A surface made largely of loops offers a binder exposed backbone groups to hydrogen-bond with and scattered nonpolar side chains to cover, and the chemical problem is to satisfy both at once. Here that surface belonged to the type-2 ice-structuring protein of Hemitripterus americanus, and the binder was a 120-residue nanobody. All structures and binding outcomes were computed, and none was measured.

Target sequence: QRAPPNCPAGWQPLGDRCIYYETTAMTWALAETNCMKLGGHLASIHSQEEHSFIQTLNAGVVWIGGSACLQAGAWTWSDGTPMNFRSWCSTKPDDVLAACCMQMTAAADQCWDDLPCPASHKSVCAMTF

Starting nanobody: EVQLVESGGGLVQPGGSLTLSCAASGSFSSGLNMAWYRQAPGKKRELVAGINVVGRTAYMDSVKGRFTISRDNAKNSVYLQMNSLRAEDTAVYYCAARELVGGGRDKRYWGQGTLVTVSS

A model of the two together, with the target as the first chain:
Amino acid sequence: QRAPPNCPAGWQPLGDRCIYYETTAMTWALAETNCMKLGGHLASIHSQEEHSFIQTLNAGVVWIGGSACLQAGAWTWSDGTPMNFRSWCSTKPDDVLAACCMQMTAAADQCWDDLPCPASHKSVCAMTF
Amino acid sequence: EVQLVESGGGLVQPGGSLTLSCAASGSFSSGLNMAWYRQAPGKKRELVAGINVVGRTAYMDSVKGRFTISRDNAKNSVYLQMNSLRAEDTAVYYCAARELVGGGRDKRYWGQGTLVTVSS
């Protein structure tokens, strides 16, 4: 059985990871750069448990680490982990009009939607070593 | 490309101390998150302690208060001070580095490992 690491001040433990809720709204690209300056990436999500935990940190729209900007329709996490869990909203992604960045929505289940990357939102960072 | 060389492992009695060192060499275009992992026989490799590019640290619960990770950026080195060692700390300890590149293109590097044995 693996104990989770203790996290730096301001970060919350989630399994093997440390999670940080960034309340300053910014574009997806700036949010990823911000997370990298903090030693991580925009968060990837690999289970319902992780999804539910991130929901406890926020109540609204947040950028997470998914994008399809390198190849249309091919969603990847910015931290390079496999896309092995999905929580898209009904009918999403619709991949319309260069909406290639992933967010958790304000819906009660905070399902995922694809949005134009320049939109300004709060974000969730995750760090691994 | 980055090379990691660990040193400092050995045999120590319970309650004793060791300092592990890891020197990074080579070229990298961004900062390195650095960490120590360990692997005991028959177990998965697990994170022990990490220190990110801005100096923030993380520890597994069982080592917090006993182990301290630190870095010396002038020497591109990371250290693990291990105090109050216990038999369950016996493992091969690996230095790891992650070069943050983004876009799913981070680079990870591993040392060859250094054995720590805690035994009477």

Numbering runs sequentially along each chain and follows no antibody scheme. In the starting model, binder A35, L47 and A58 lay against the target's C-terminal F129, whose backbone took hydrogen bonds from binder Y37 and R108. Binder N33 bonded to the backbone of target G39, binder Y59 and D61 engaged target N6, and CDR3 reached target H41 and S78.

For the N52W variant, in CDR2, the predicted affinity held steady. Asparagine had hydrogen-bonded to the backbone of target L38 and rested on M127; tryptophan gave up the bond and spread over target G39, M127, T128 and F129. Binder Y37 lost its bond to target F129, so broader packing may have merely offset lost polar contacts. The starting design remained the running best.

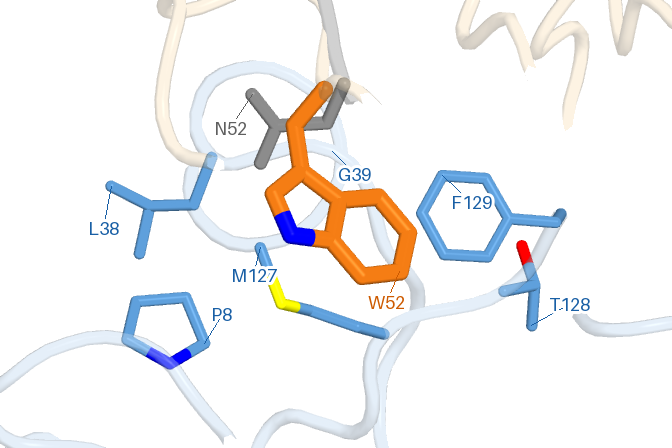
N52W, with the old side chain in gray, the new one in orange and target residues including L38, G39, M127 and F129 in blue. Throughout, dashed lines are the polar contacts of just the one model drawn; some don't hold up in repeat predictions, and the text doesn't count them.

Applied to the starting design, G104E in CDR3 was predicted to be probably detrimental to binding. Glycine had made a backbone-to-backbone hydrogen bond with target S78, whereas glutamate only grazed target T76 and G80. Glycine's conformational freedom may have helped the loop reach that partner, and it was retained.

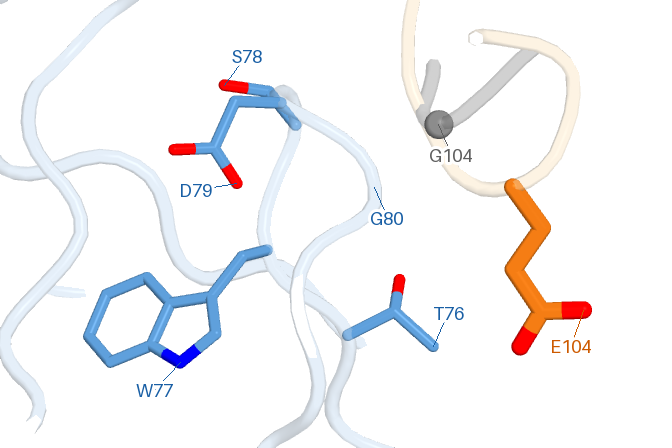
G104E beside the target loop from T76 to G80.

Judged against the running best, the L100I variant's modelled hold was neither firmer nor looser. Moving the branch point of this CDR3 side chain shifted its contact from target G39 to helical M36. Binder R98 gained contacts with the target's C-terminus while those to target P5 and P8 fell away, apparently an even trade. Leucine stayed.

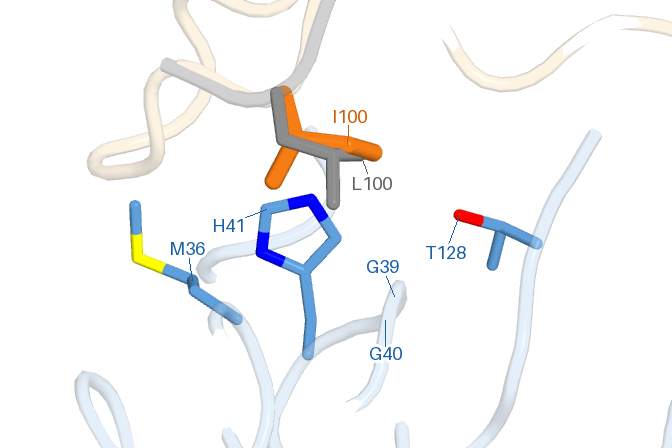
L100I with target M36, G39, G40, H41 and T128.

The R56T variant left the computed affinity about where it was and was not adopted. Threonine in CDR2 leaned on target P8 as arginine had, suggesting that this contact needed neither length nor charge. Binder Y59 lost its backbone bond to target N6, while new packing appeared at target M36, K37 and G39.

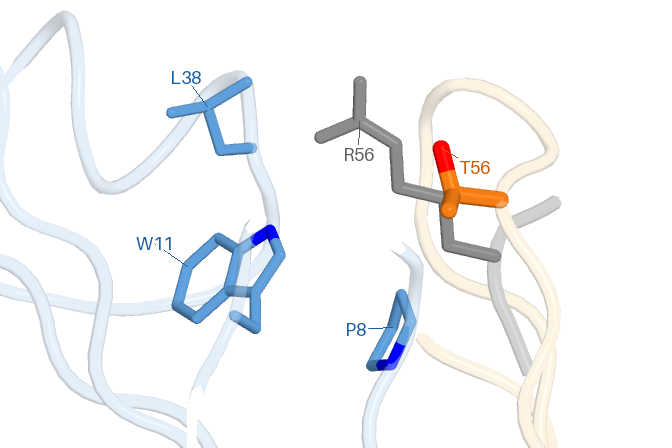
R56T near target P8, W11 and L38.

G50L, in CDR2, was predicted to harm binding. Glycine had scarcely reached target F129, and leucine packed against it, but binder Y37 and L47 both lost their contacts with that residue. The added bulk seemed to displace partners already arranged around the phenylalanine, and the substitution was dropped.

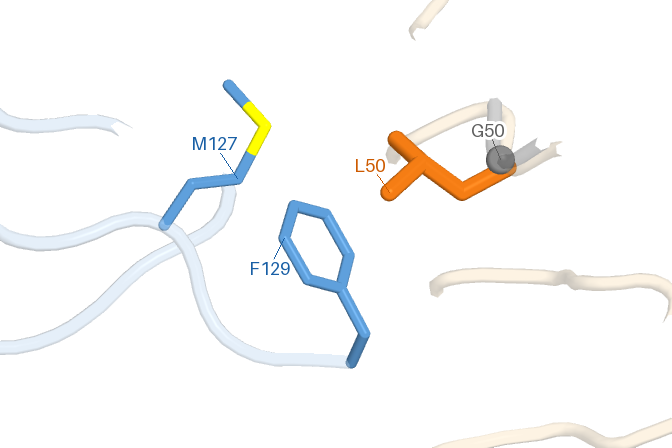
G50L with target M127 and F129.

Against the running best, the D106H variant's predicted hold was far looser. The CDR3 aspartate had both hydrogen-bonded to and rested against target H41, in a strand. With histidine, no reliable binding pose emerged, so new contacts could not be read. A carboxylate is a good acceptor for an imidazole NH, and a second imidazole was plausibly a poor replacement.

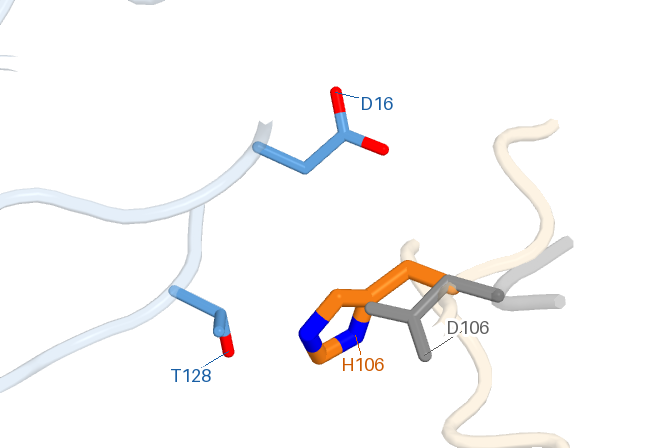
D106H, with the old binder laid onto the new pose, near target D16 and T128.

For the variant combining N52T and R56G in CDR2 with R108T in CDR3, the predicted affinity improved. Binder T52 gave up the bond to target L38, kept M127 and added F129. Binder G56 only brushed target P8, and T108 lost arginine's bond to the target F129 backbone without finding a steady replacement. Compact packing at position 52 may have helped, but no substitution could be credited alone. All three were carried into the new running best.

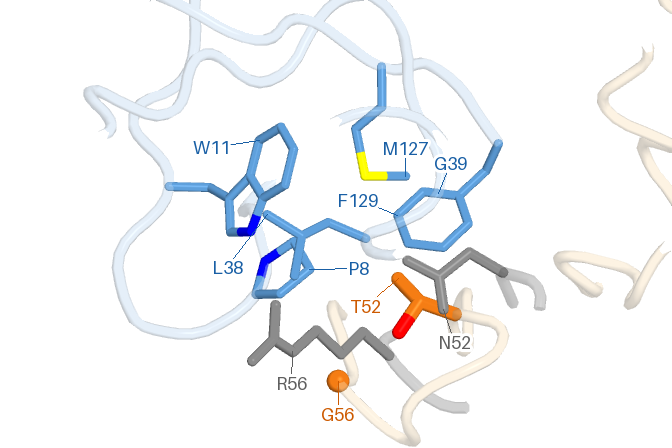
N52T and R56G with target residues including P8, L38, M127 and F129.

Applied to this new binder, R98K in CDR3 was predicted to be neutral. Arginine had made only marginal contact with target T128, while lysine hydrogen-bonded to both its backbone and its side chain. Such bonds may barely repay the cost of stripping water from a charged group. Arginine was kept.

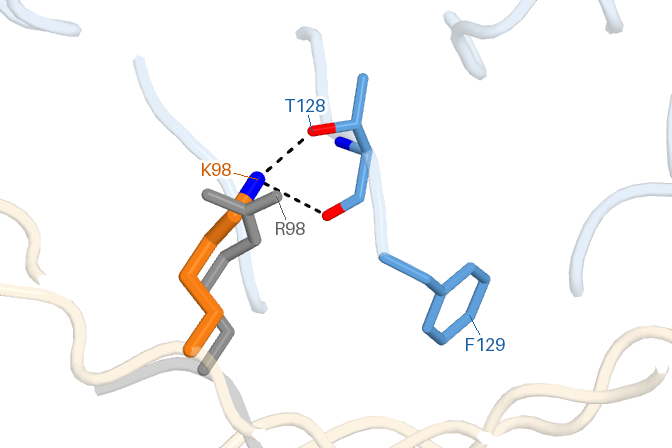
R98K beside target T128 and F129.

With T52V, R98Y and D106V together, the modelled hold was far looser than the running best's. The complex could not be placed with confidence. Valine at binder position 106 removed the carboxylate that paired with target H41, a suspect consistent with D106H, but the hydroxyl lost at 52 or the ring added at 98 could also have contributed.

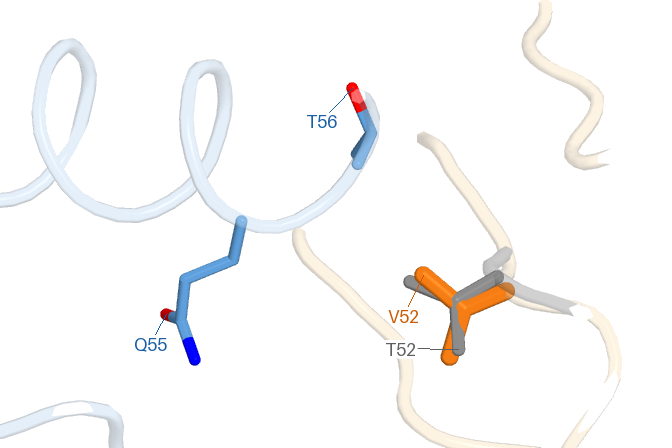
T52V, with the old binder superposed on the new pose, near target Q55 and T56.

For the V101R variant, the computed affinity was essentially unchanged. Valine and arginine alike only skimmed target M36, so this CDR3 position appeared peripheral. New contacts from binder framework residues R45 and E46 to target R2 brought no evident benefit, and valine stayed.

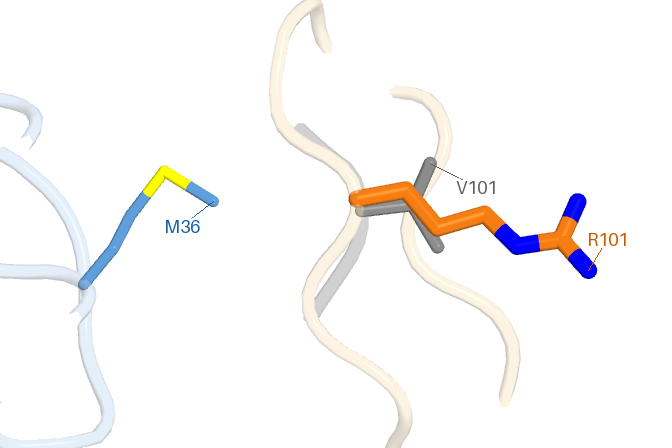
V101R next to target M36.

The CDR3 combination of R98N, L100W and G104K was predicted to be severely detrimental. Binder L100 had covered target M36 and G39, with R98 lightly touching target T128 and G104 close to target S78 through G80. No trustworthy pose remained afterward. Bulkier residues may have kept the loop from seating, though the individual effects could not be separated.

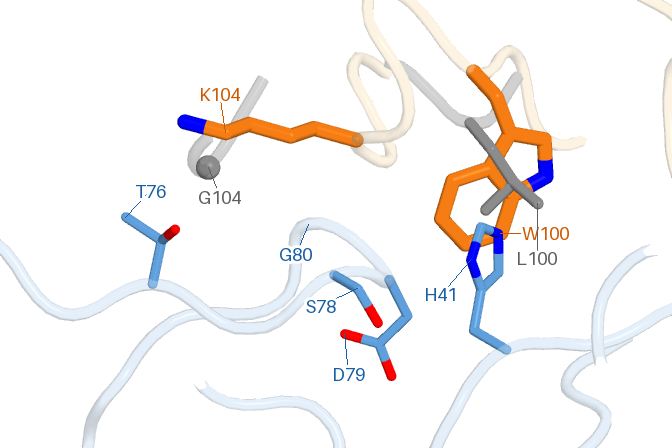
L100W and G104K, with the old binder laid onto the new pose, near target H41, T76 and S78 to G80.

Judged against the running best, the variant carrying N33L, V53W and R98T had a looser predicted hold. In CDR1, leucine touched target F129 but could not supply asparagine's bond to the G39 backbone. Binder W53 merely grazed target K37, and T98 found no lasting partner. Binder Y37 and T52 also let go of target F129. Weaker anchoring around the terminus was a plausible cause, without singling out one substitution.

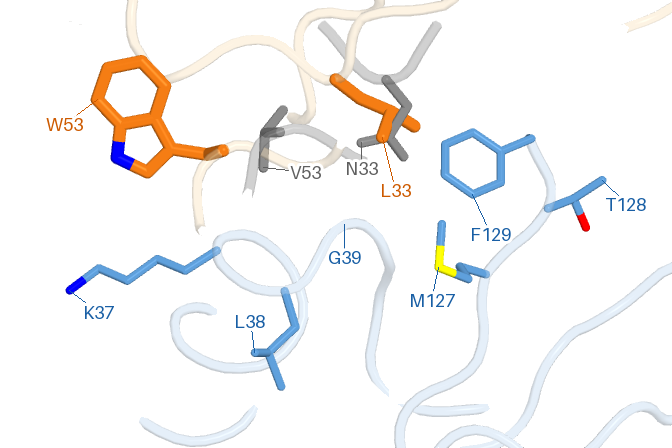
N33L and V53W with target K37 to G39 and M127 to F129.

For the A58V variant, in CDR2, the predicted affinity rose. Alanine had touched target C7 and F129; valine kept F129 and reached C18, in a strand. Binder N33 gained a bond to the target T128 backbone and packing on F129, and binder T52 met target G39. A slightly larger nonpolar group appeared to fill the space better and settle its neighbours. This variant became the running best.

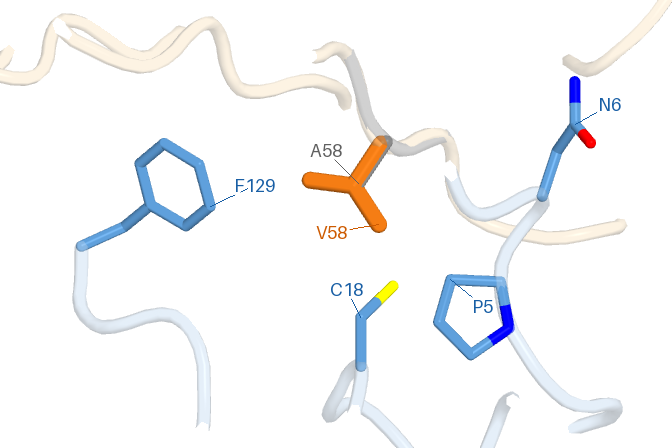
A58V, with the old binder overlaid on the new pose, near target P5, N6, C18 and F129.

At the same position, V58R was predicted to be neutral for binding. Arginine preserved the contacts with target C18 and F129, extended to N6 and D16, and hydrogen-bonded to the G15 and D16 backbones. Its aliphatic stem probably stood in for valine, while the new bonds may have been offset by the cost of ordering a long, charged side chain. Valine was retained.

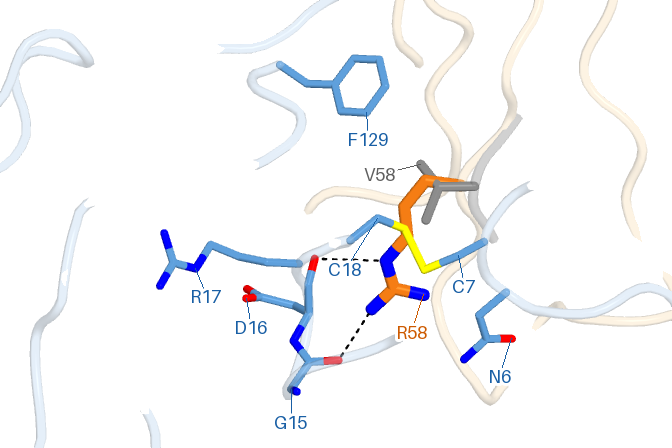
V58R among target residues including N6, G15, D16, C18 and F129.

The G102F variant's computed hold was looser than that of the running best. This CDR3 glycine had hovered near target E32, M36, H41 and S78, and phenylalanine settled onto helical E32 and M36. Elsewhere, binder N33 lost its bond to target T128 and binder Y59 its bond to target N6. The ring may have won its local contact by shifting the rest of the interface.

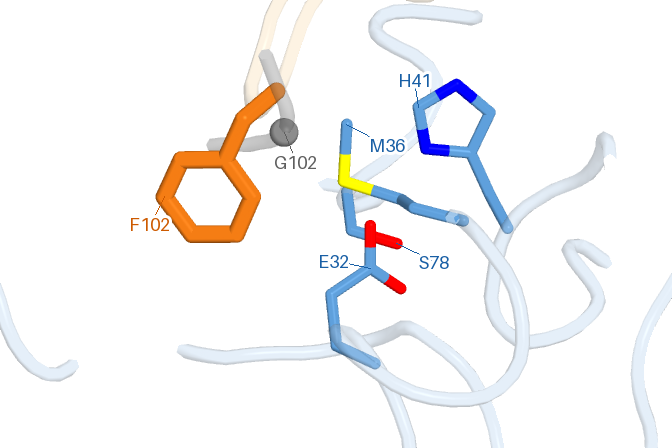
G102F with target E32, M36, H41 and S78.

For the N33Y variant, the predicted affinity declined sharply. Asparagine had bridged the backbones of target G39 and T128 while lying against G39 and F129. Tyrosine yielded no dependable pose; its ring was presumably too large, and its hydroxyl too distant, to reproduce that short bridge.

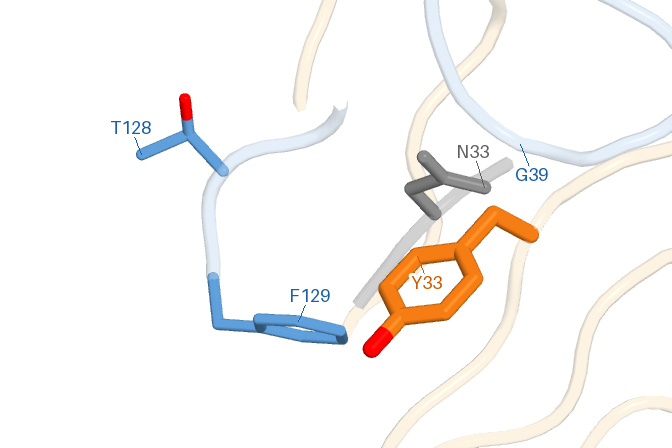
N33Y with target G39, T128 and F129.

Applied to the same running best, N33M was predicted to be strongly detrimental. Methionine still contacted target G39 and F129 but made neither backbone bond. Binder A35 also left target F129, and binder Y59 lost its bond to target N6. Together with the tyrosine result, this suggested that position 33 depended on a compact hydrogen-bonding group, so asparagine stayed.

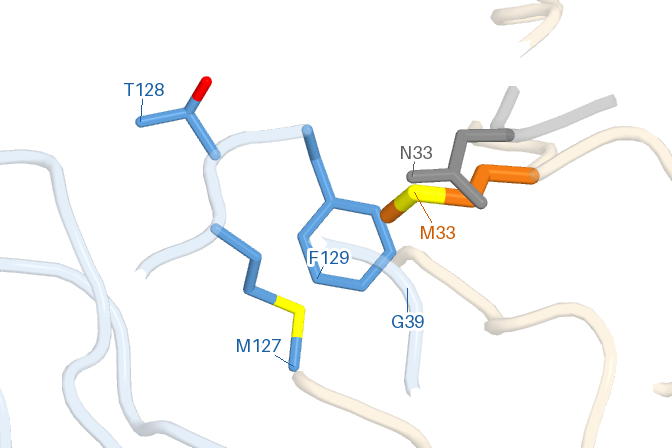
N33M with target G39, M127, T128 and F129.

Judged against the running best, the Y59L variant's predicted hold was slightly firmer, and the substitution was kept. Both residues at this CDR2 position made the same backbone-to-backbone hydrogen bond with target N6, so the contacts did not explain the small gain.

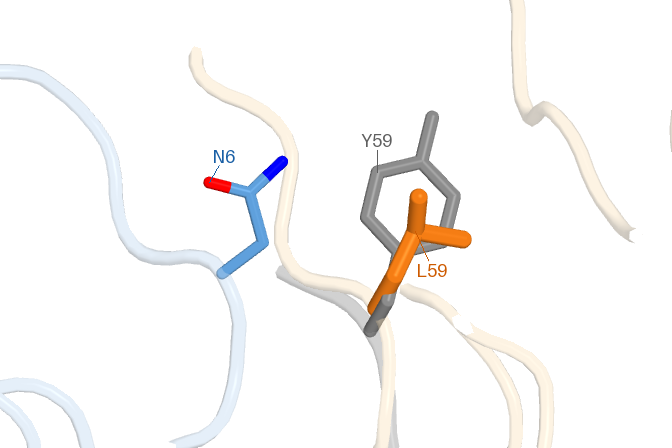
Y59L beside target N6.

The best design overall carried N52T, R56G, A58V, Y59L and R108T. It was predicted to bind far better than the starting nanobody, and its interface was modelled with confidence.

Final nanobody: EVQLVESGGGLVQPGGSLTLSCAASGSFSSGLNMAWYRQAPGKKRELVAGITVVGGTVLMDSVKGRFTISRDNAKNSVYLQMNSLRAEDTAVYYCAARELVGGGRDKTYWGQGTLVTVSS

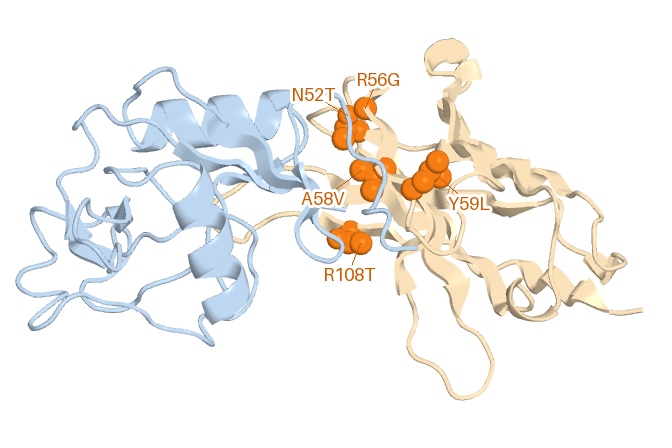
The whole final complex, with the target in pale blue, the binder in pale orange and side chains that differ from the start as orange spheres.

Taken together, the predictions favored a binder that enclosed target F129 with modest side chains and satisfied the backbone around it. In the final model, binder A35, L47, T52 and V58 supplied that packing, Y37 and R98 bonded to the terminal residue's backbone, and N33 tied target G39 to T128. Asparagine was strongly preferred at 33. Position 58 did better with valine than alanine and tolerated arginine, while the arginines at 56 and 108 were dispensable in the combination tried.

Beyond the terminus, the predictions favored aspartate at binder position 106 facing target H41, leucine or isoleucine at 100, and probably glycine at 104 beside target S78. Position 59 held target N6 through its backbone, with a slight preference for leucine. The changes to avoid were replacing binder N33 or D106 and adding bulk at G50 or G102, where new nonpolar contact came with the loss of hydrogen bonds to the target's backbone.